Editing an antibody against a HicA family toxin

The target is a type II toxin-antitoxin system HicA family toxin from Phreatobacter sp., possibly just one domain of it: MGRAAKLMAAARSGSSLSFRDFEALLAACGFRLRATSGSHRLWKHEGSGVKLSVQSDGKDAKRYQIRQFLAIVDTHDLTLDER

The starting binder is an antibody Fv: VH: EVQLVQSGAEVKKPGASVKVSCKASGYTFTLYAIYWVRQAPGQGLEWIGEIIPGDGFTNFNEKFKSRATLTVDTSTSTAYLELSSLRSEDTAVYYCARYSYNYYWGQGTLVTVSS VL: DIQMTQSPSSLSASVGDRVTITCKASQNVGNDLAWFQQKPGKAPKGLIRSISILLSGVPSRFSGSGSGTDFTLTISSLQPEDFATYYCQQDDIGPITFGQGTKVEIK

In silico complex, binder last:
């Protein structure tokens, strides 16, 4: 199981993800960073144009944003881009 | 069916403010950005800004940043554009849109600014 | 800001003609290029996303191509309902920007 798959499993289990790990998971699902404003970082999915806003909560990603990401993954059957 | 239904036409005097509503239905409102675009009579399309309803993140065309406010009410699945300090150049049709997988547009709201 | 320049600004064509509209970006916009159709008094309608992907319900006579800074919308056999204004749009870097539009008129 690759790193992206482990991060996805952690996200689904409700575990904390570091901000860095959450952004790595977004990248592995085909999102790219498009803009920043204050503490917010706007990510866009290349294939669909779906946008997500991401903020850090100290070192960790905000839990509700991880849940929003998972809802998008499930709604659109997004796949991981593993090596 | 995804639908975006906007509030009705407005007539305003210079210096006033206008607030246009955009009620969304047929999808999970908090998952997708809402974009605002305007079109002056006989002119092209001009992007105003976007809002992510889930956390309220906004991103603006710098031209509008000082006068435009984007908000949402998640309990009614409604997005709002407020534009203040109106000028005659702000006369336009204002559109809301959802830009994901397909493009869904509201029907447009004509705002007329005249003395 | 990325400027999107369309050519031509307008054209006249007959039903059945092949129509080509170009869009040039002031810098590379990757794959984040869309095309919209707008008829008078109506909201824009999406035609193409990601340079070449037809949106649901868009007839196959529409196609998109290009890369980097140079993009093309083609209508292979113009139909009466295709007389409209067409806009390209980038959503790659900075604020979203549109081309100034290309009006396709009946000859």

Every structure and binding effect described here is a computer prediction, with nothing measured. Numbering is sequential along each chain. Antibody residues are marked heavy or light, and unmarked residues belong to the target.

The site spans strands carrying R34, H40, L42, K44 and V50 through S53, a loop from E46 to S48, and a helical surface from Y64 to H76. Initially, heavy CDR-H1 lies against the helical surface, CDR-H2 covers the strands and CDR-H3 meets the loop. Light D32, light D91, light D92 and heavy E50 form salt bridges with the basic patch of R34, K44 and K51. Each mutant is made from, and compared with, the best design so far, the incumbent.

What does heavy Y101R do in CDR-H3? It is predicted to be tolerated, and the incumbent stays. Arginine gives up the tyrosine's contact with V50 and adds a hydrogen bond to the backbone of H76. Both residues pair backbone to backbone with S48, which may matter more than the ring.

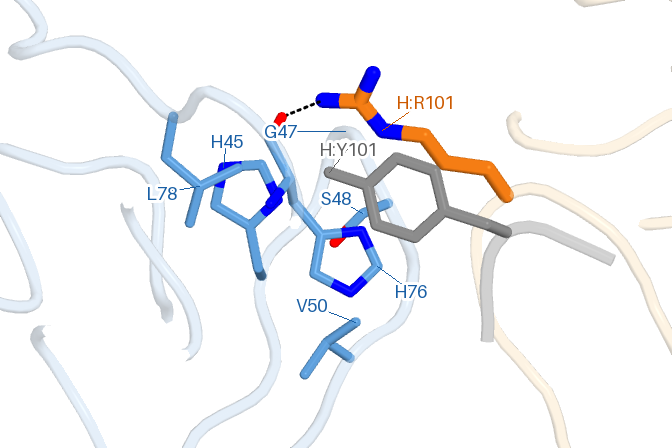
Heavy Y101R near target S48, V50 and H76, with the old side chain gray, the new one orange and target residues blue. These views use one predicted model apiece and draw its polar contacts as dashes; the discussion ignores those that don't recur across predictions.

How do light R49E and light D91S fare together? Predicted affinity is lower. Light R49, a framework residue, loses its hydrogen bond to the G47 backbone. Serine at light 91, in CDR-L3, still hydrogen-bonds to K44 but cannot make the aspartate's salt bridges with K44 and K51. Either loss could be responsible.

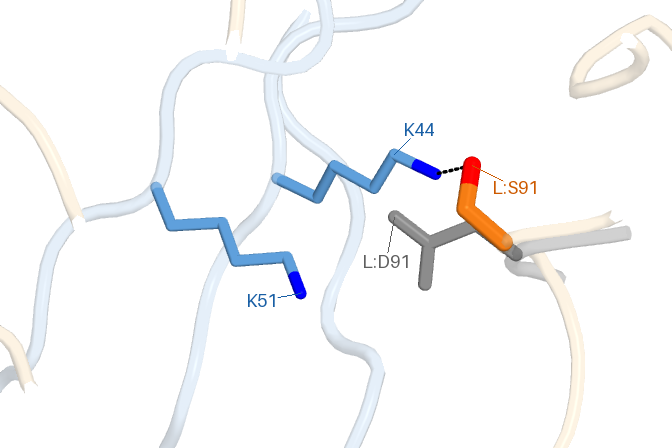
Light D91S with target K44 and K51.

What about light D92F, next door? This edit is predicted to boost binding, and the mutant becomes the incumbent. A salt bridge and a backbone hydrogen bond to R34 give way to a ring resting against that arginine. Aromatic rings pair well with arginine, and light D32 already offers R34 a negative charge, so the aspartate may have been dispensable.

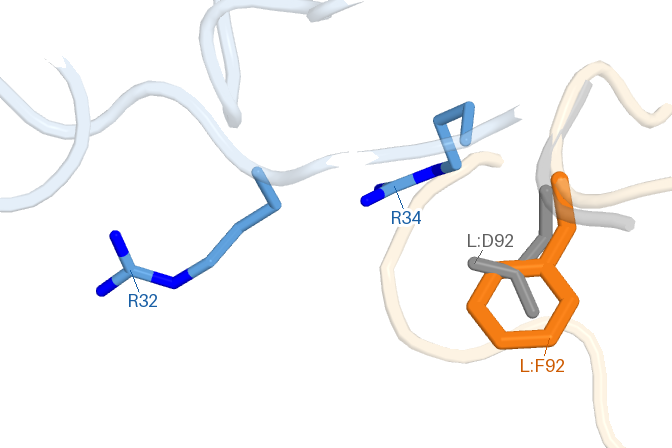
Light D92F with target R32 and R34.

Is there room in CDR-H3 for heavy S100K and heavy Y101W? The pair is predicted to destabilize the complex severely. Lysine loses the serine's contact with V50 and only grazes the target. Tryptophan lies against G47 and S48, without the tyrosine's H76 contact or backbone bond to S48. Two larger residues may push the loop out of position.

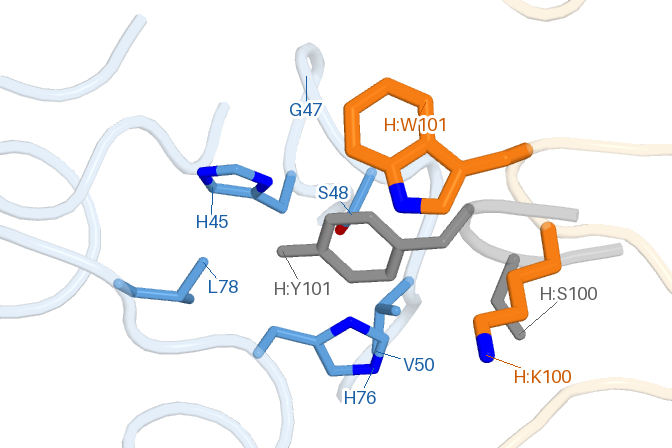
Heavy S100K and heavy Y101W near target G47, S48, V50 and H76.

What comes of heavy D55F with light D91N? Predicted affinity is about the same, so neither is kept. At heavy 55 in CDR-H2, a hydrogen bond to S53 and contact with Y64 are exchanged for packing against L52, S53, Q65 and Q68. Asparagine at light 91 loses the salt bridges but hydrogen-bonds to K51 and keeps the backbone bond to K44. Both edits may be harmless, or they may cancel.

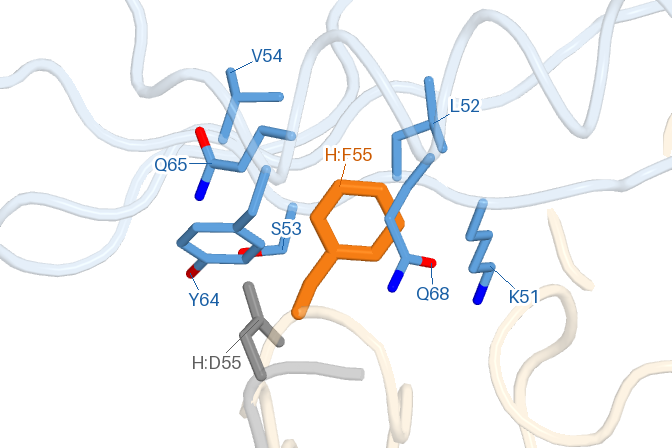
Heavy D55F among target L52, S53, Y64, Q65 and Q68.

How does CDR-H3 take heavy Y99S? Predicted binding hardly moves, and the edit is set aside. The tyrosine only brushes S48 and G49, and serine makes no lasting contact. Elsewhere, CDR-H1 loses touch with I72 while heavy I52 gains L42 and heavy S100 gains G49.

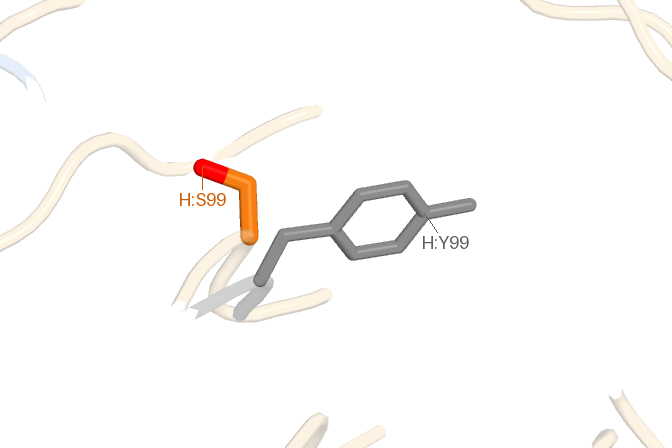
Heavy Y99S, with no target residue near enough to draw.

And heavy Y99G, which removes the side chain altogether? It too is predicted to be tolerated, without displacing the incumbent. Glycine stays clear of the target, and the same contacts with L42 and G49 appear. In this incumbent, the ring seems to contribute little.

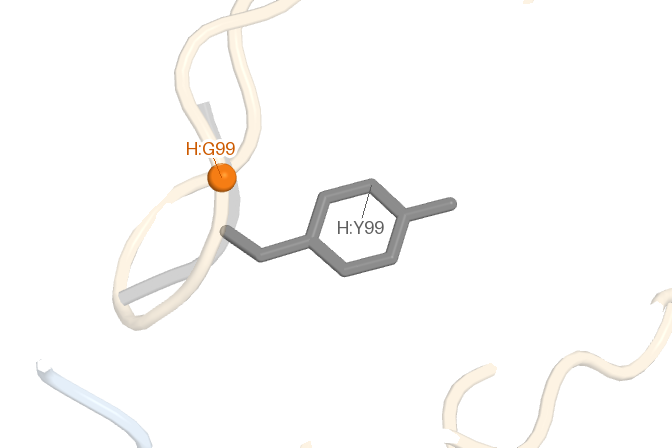
Heavy Y99G, with no target residue close enough to show.

What happens with light D91K and light F92L? They are predicted to be highly damaging. The mutant cannot be placed on the target with confidence, so its contacts are unknown. Putting lysine where an aspartate paired with K44 and K51 plausibly causes repulsion, but the ring against R34 is removed too, and the effects cannot be separated.

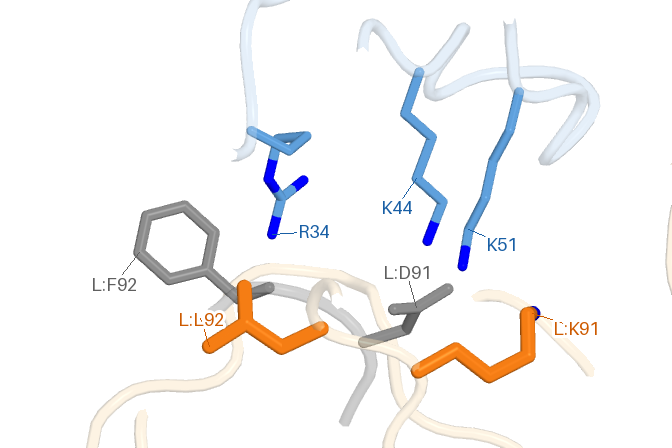
Light D91K and light F92L with target R34, K44 and K51.

Does light D91P on its own make a difference? It is predicted to diminish binding. The backbone hydrogen bond to K44 survives, but both salt bridges go. With the asparagine mutant in mind, this suggests that light 91 needs a polar group able to reach K51, although proline's rigidity could also count.

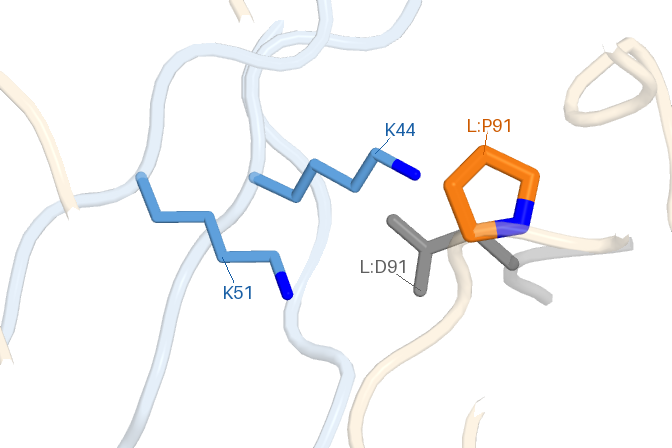
Light D91P beside target K44 and K51.

What of heavy E50I, at another acidic position? Predicted affinity is essentially unchanged, and the glutamate stays. Its salt bridge with K51 becomes a nonpolar contact with the same residue. Lysine has a long hydrocarbon stem, and light D91 can presumably still satisfy its charge.

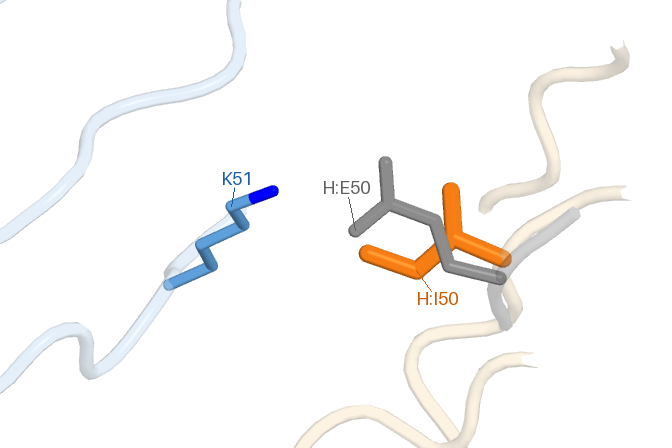
Heavy E50I beside target K51.

How does heavy I52F sit in CDR-H2? It is predicted to stabilize the complex, giving a new incumbent. The ring keeps the isoleucine's contacts with K51, L52 and S53 and extends to L42, while the backbone of heavy T30 gains a hydrogen bond to Q68. A broad, flat side chain probably covers these strands more fully.

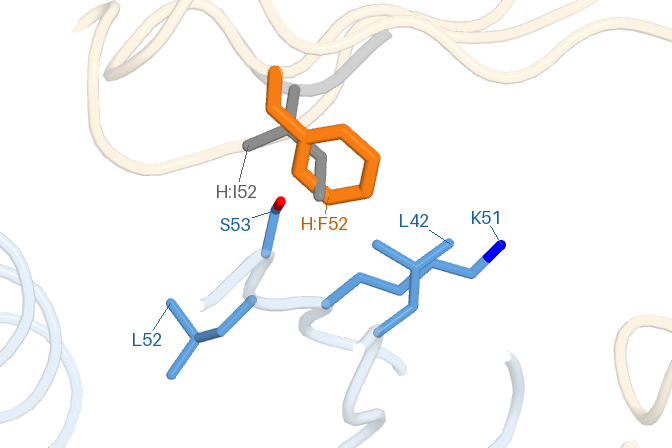
Heavy I52F with target L42, K51, L52 and S53.

What follows from heavy L31I and heavy Y32I in CDR-H1? Predicted affinity is far lower. Heavy 31 keeps I72 but lets go of Q68 and A71. Heavy 32 leaves the target, giving up its packing against V50, I72 and H76 and its hydrogen bond to H76. Isoleucine branches close to the backbone and probably lacks the reach, though neither edit is tried alone.

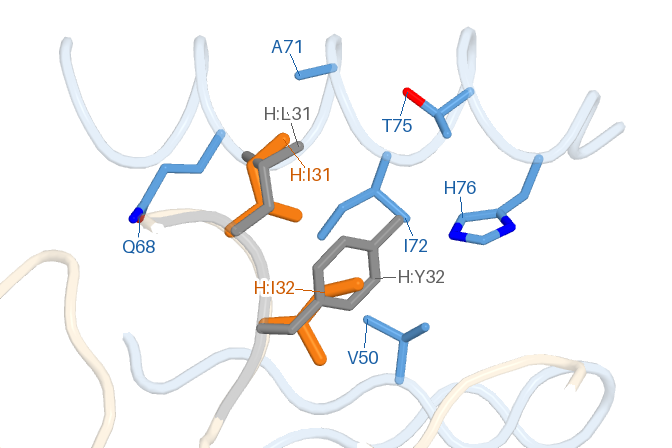
Heavy L31I and heavy Y32I near target V50, Q68, A71, I72 and H76.

What does light D32W do in CDR-L1? The edit is predicted to be damaging. Tryptophan touches K44, H45, E46 and G49 and hydrogen-bonds to E46, but the salt bridges with R34 and K44 disappear, as does the bond from heavy D55 to S53. Here charge pairing appears to be worth more than added surface.

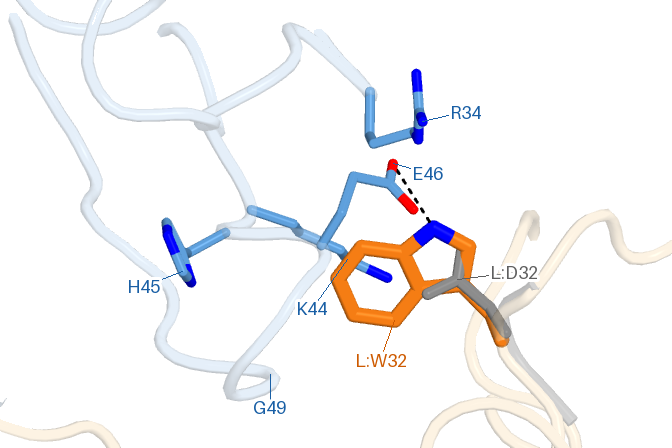
Light D32W among target R34, K44, H45, E46 and G49.

How about heavy T58A in CDR-H2 with heavy N102P in CDR-H3? The combination is predicted to be advantageous, and both edits enter the incumbent. Neither position holds a contact with the target, before or after. Heavy Y99, however, now lies against K44 and G49 and hydrogen-bonds to K44, while heavy Y35 releases K51 and heavy D55 releases S53. A change in loop shape is plausible, but the contacts do not show which edit matters.

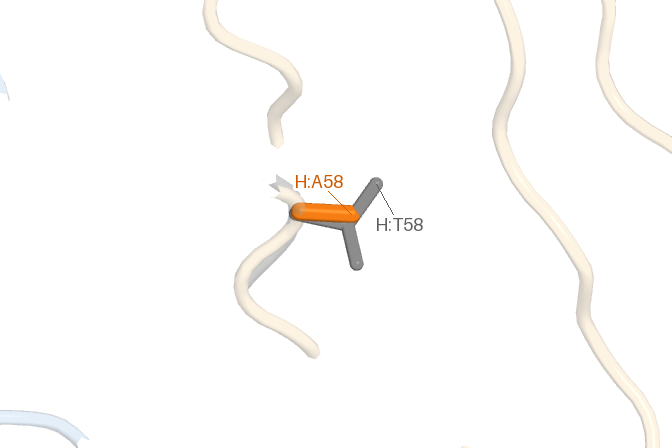
Heavy T58A, with no target residue within drawing range.

Where do heavy F52R and light I96Y lead? They are predicted to diminish binding sharply. Arginine hydrogen-bonds to the K51 backbone and touches S53, but abandons L42 and L52, and heavy F57 also slips off L42. In CDR-L3, tyrosine hydrogen-bonds to K51, which isoleucine only skimmed. The new bonds seem not to repay the lost nonpolar cover, and a positive charge near K51 may add to the cost.

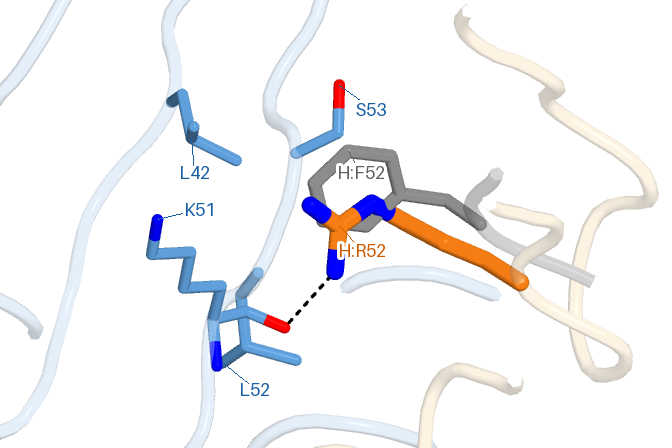
Heavy F52R with target L42, K51, L52 and S53.

Does heavy F57Y in CDR-H2 change anything? Predicted affinity stays level, and the incumbent is retained. The ring still covers H40 and L42, while the contact with S37 becomes a hydrogen bond. That bond may merely replace one the hydroxyl would make with water.

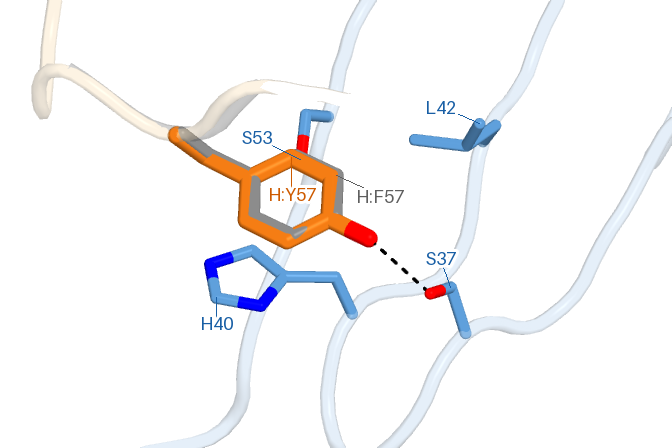
Heavy F57Y near target S37, H40 and L42.

What is the effect of heavy Y32F with light R49S? The two are predicted to destabilize the complex. Phenylalanine preserves the packing against V50, I72 and H76 but has no hydroxyl to bond with H76. Serine loses the arginine's hold on G47, including the hydrogen bond to its backbone. Either polar contact, or both, could matter.

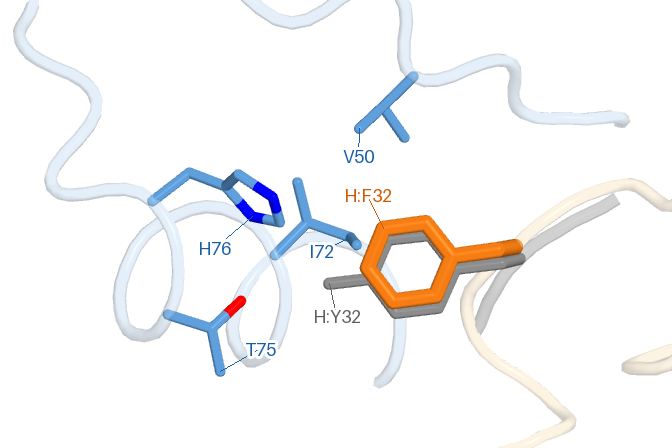
Heavy Y32F with target V50, I72 and H76.

How do heavy F57N and light R49L compare with the incumbent? Predicted affinity is lower. Asparagine keeps H40 and hydrogen-bonds to S53 but leaves S37 and L42. Leucine touches S48 in place of bonding to G47, and heavy Y99 loses K44. Every mutant replacing light R49 has lower predicted affinity, which hints at a role for it, though each carries a second edit.

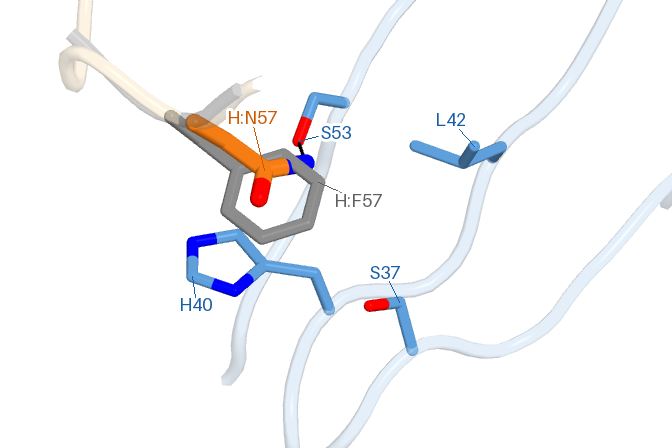
Heavy F57N near target S37, H40, L42 and S53.

The best design carries light D92F, heavy I52F, heavy T58A and heavy N102P. Its predicted affinity is far higher than the starting antibody's, and its interface is modelled with confidence, although light F92 no longer shows a steady contact with R34.

Its sequence is: VH: EVQLVQSGAEVKKPGASVKVSCKASGYTFTLYAIYWVRQAPGQGLEWIGEIFPGDGFANFNEKFKSRATLTVDTSTSTAYLELSSLRSEDTAVYYCARYSYPYYWGQGTLVTVSS VL: DIQMTQSPSSLSASVGDRVTITCKASQNVGNDLAWFQQKPGKAPKGLIRSISILLSGVPSRFSGSGSGTDFTLTISSLQPEDFATYYCQQDFIGPITFGQGTKVEIK

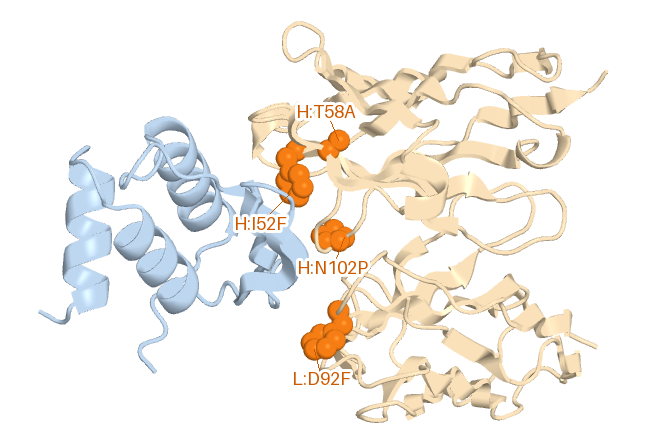
The final complex, with the target pale blue, the binder pale orange and side chains that differ from the start as orange spheres.

The predictions favor a binder that meets the basic patch of R34, K44 and K51 with acids at light 32 and light 91, although asparagine may serve at the latter. Not every acid is needed: heavy 50 accepts isoleucine, and light 92 prefers phenylalanine. Over the strands around L42, they favor phenylalanine at heavy 52 and either phenylalanine or tyrosine at heavy 57.

On the evidence of paired edits, the predictions also favor keeping heavy L31 and heavy Y32 against the helical surface, light R49 at G47, and the backbone bond from heavy 101 to S48, along with heavy A58 and heavy P102 away from direct contact. They argue against adding positive charge near K44 and K51, enlarging heavy 100 and heavy 101 together, shortening the reach of CDR-H1, and trading aromatic cover of L42 for hydrogen bonds.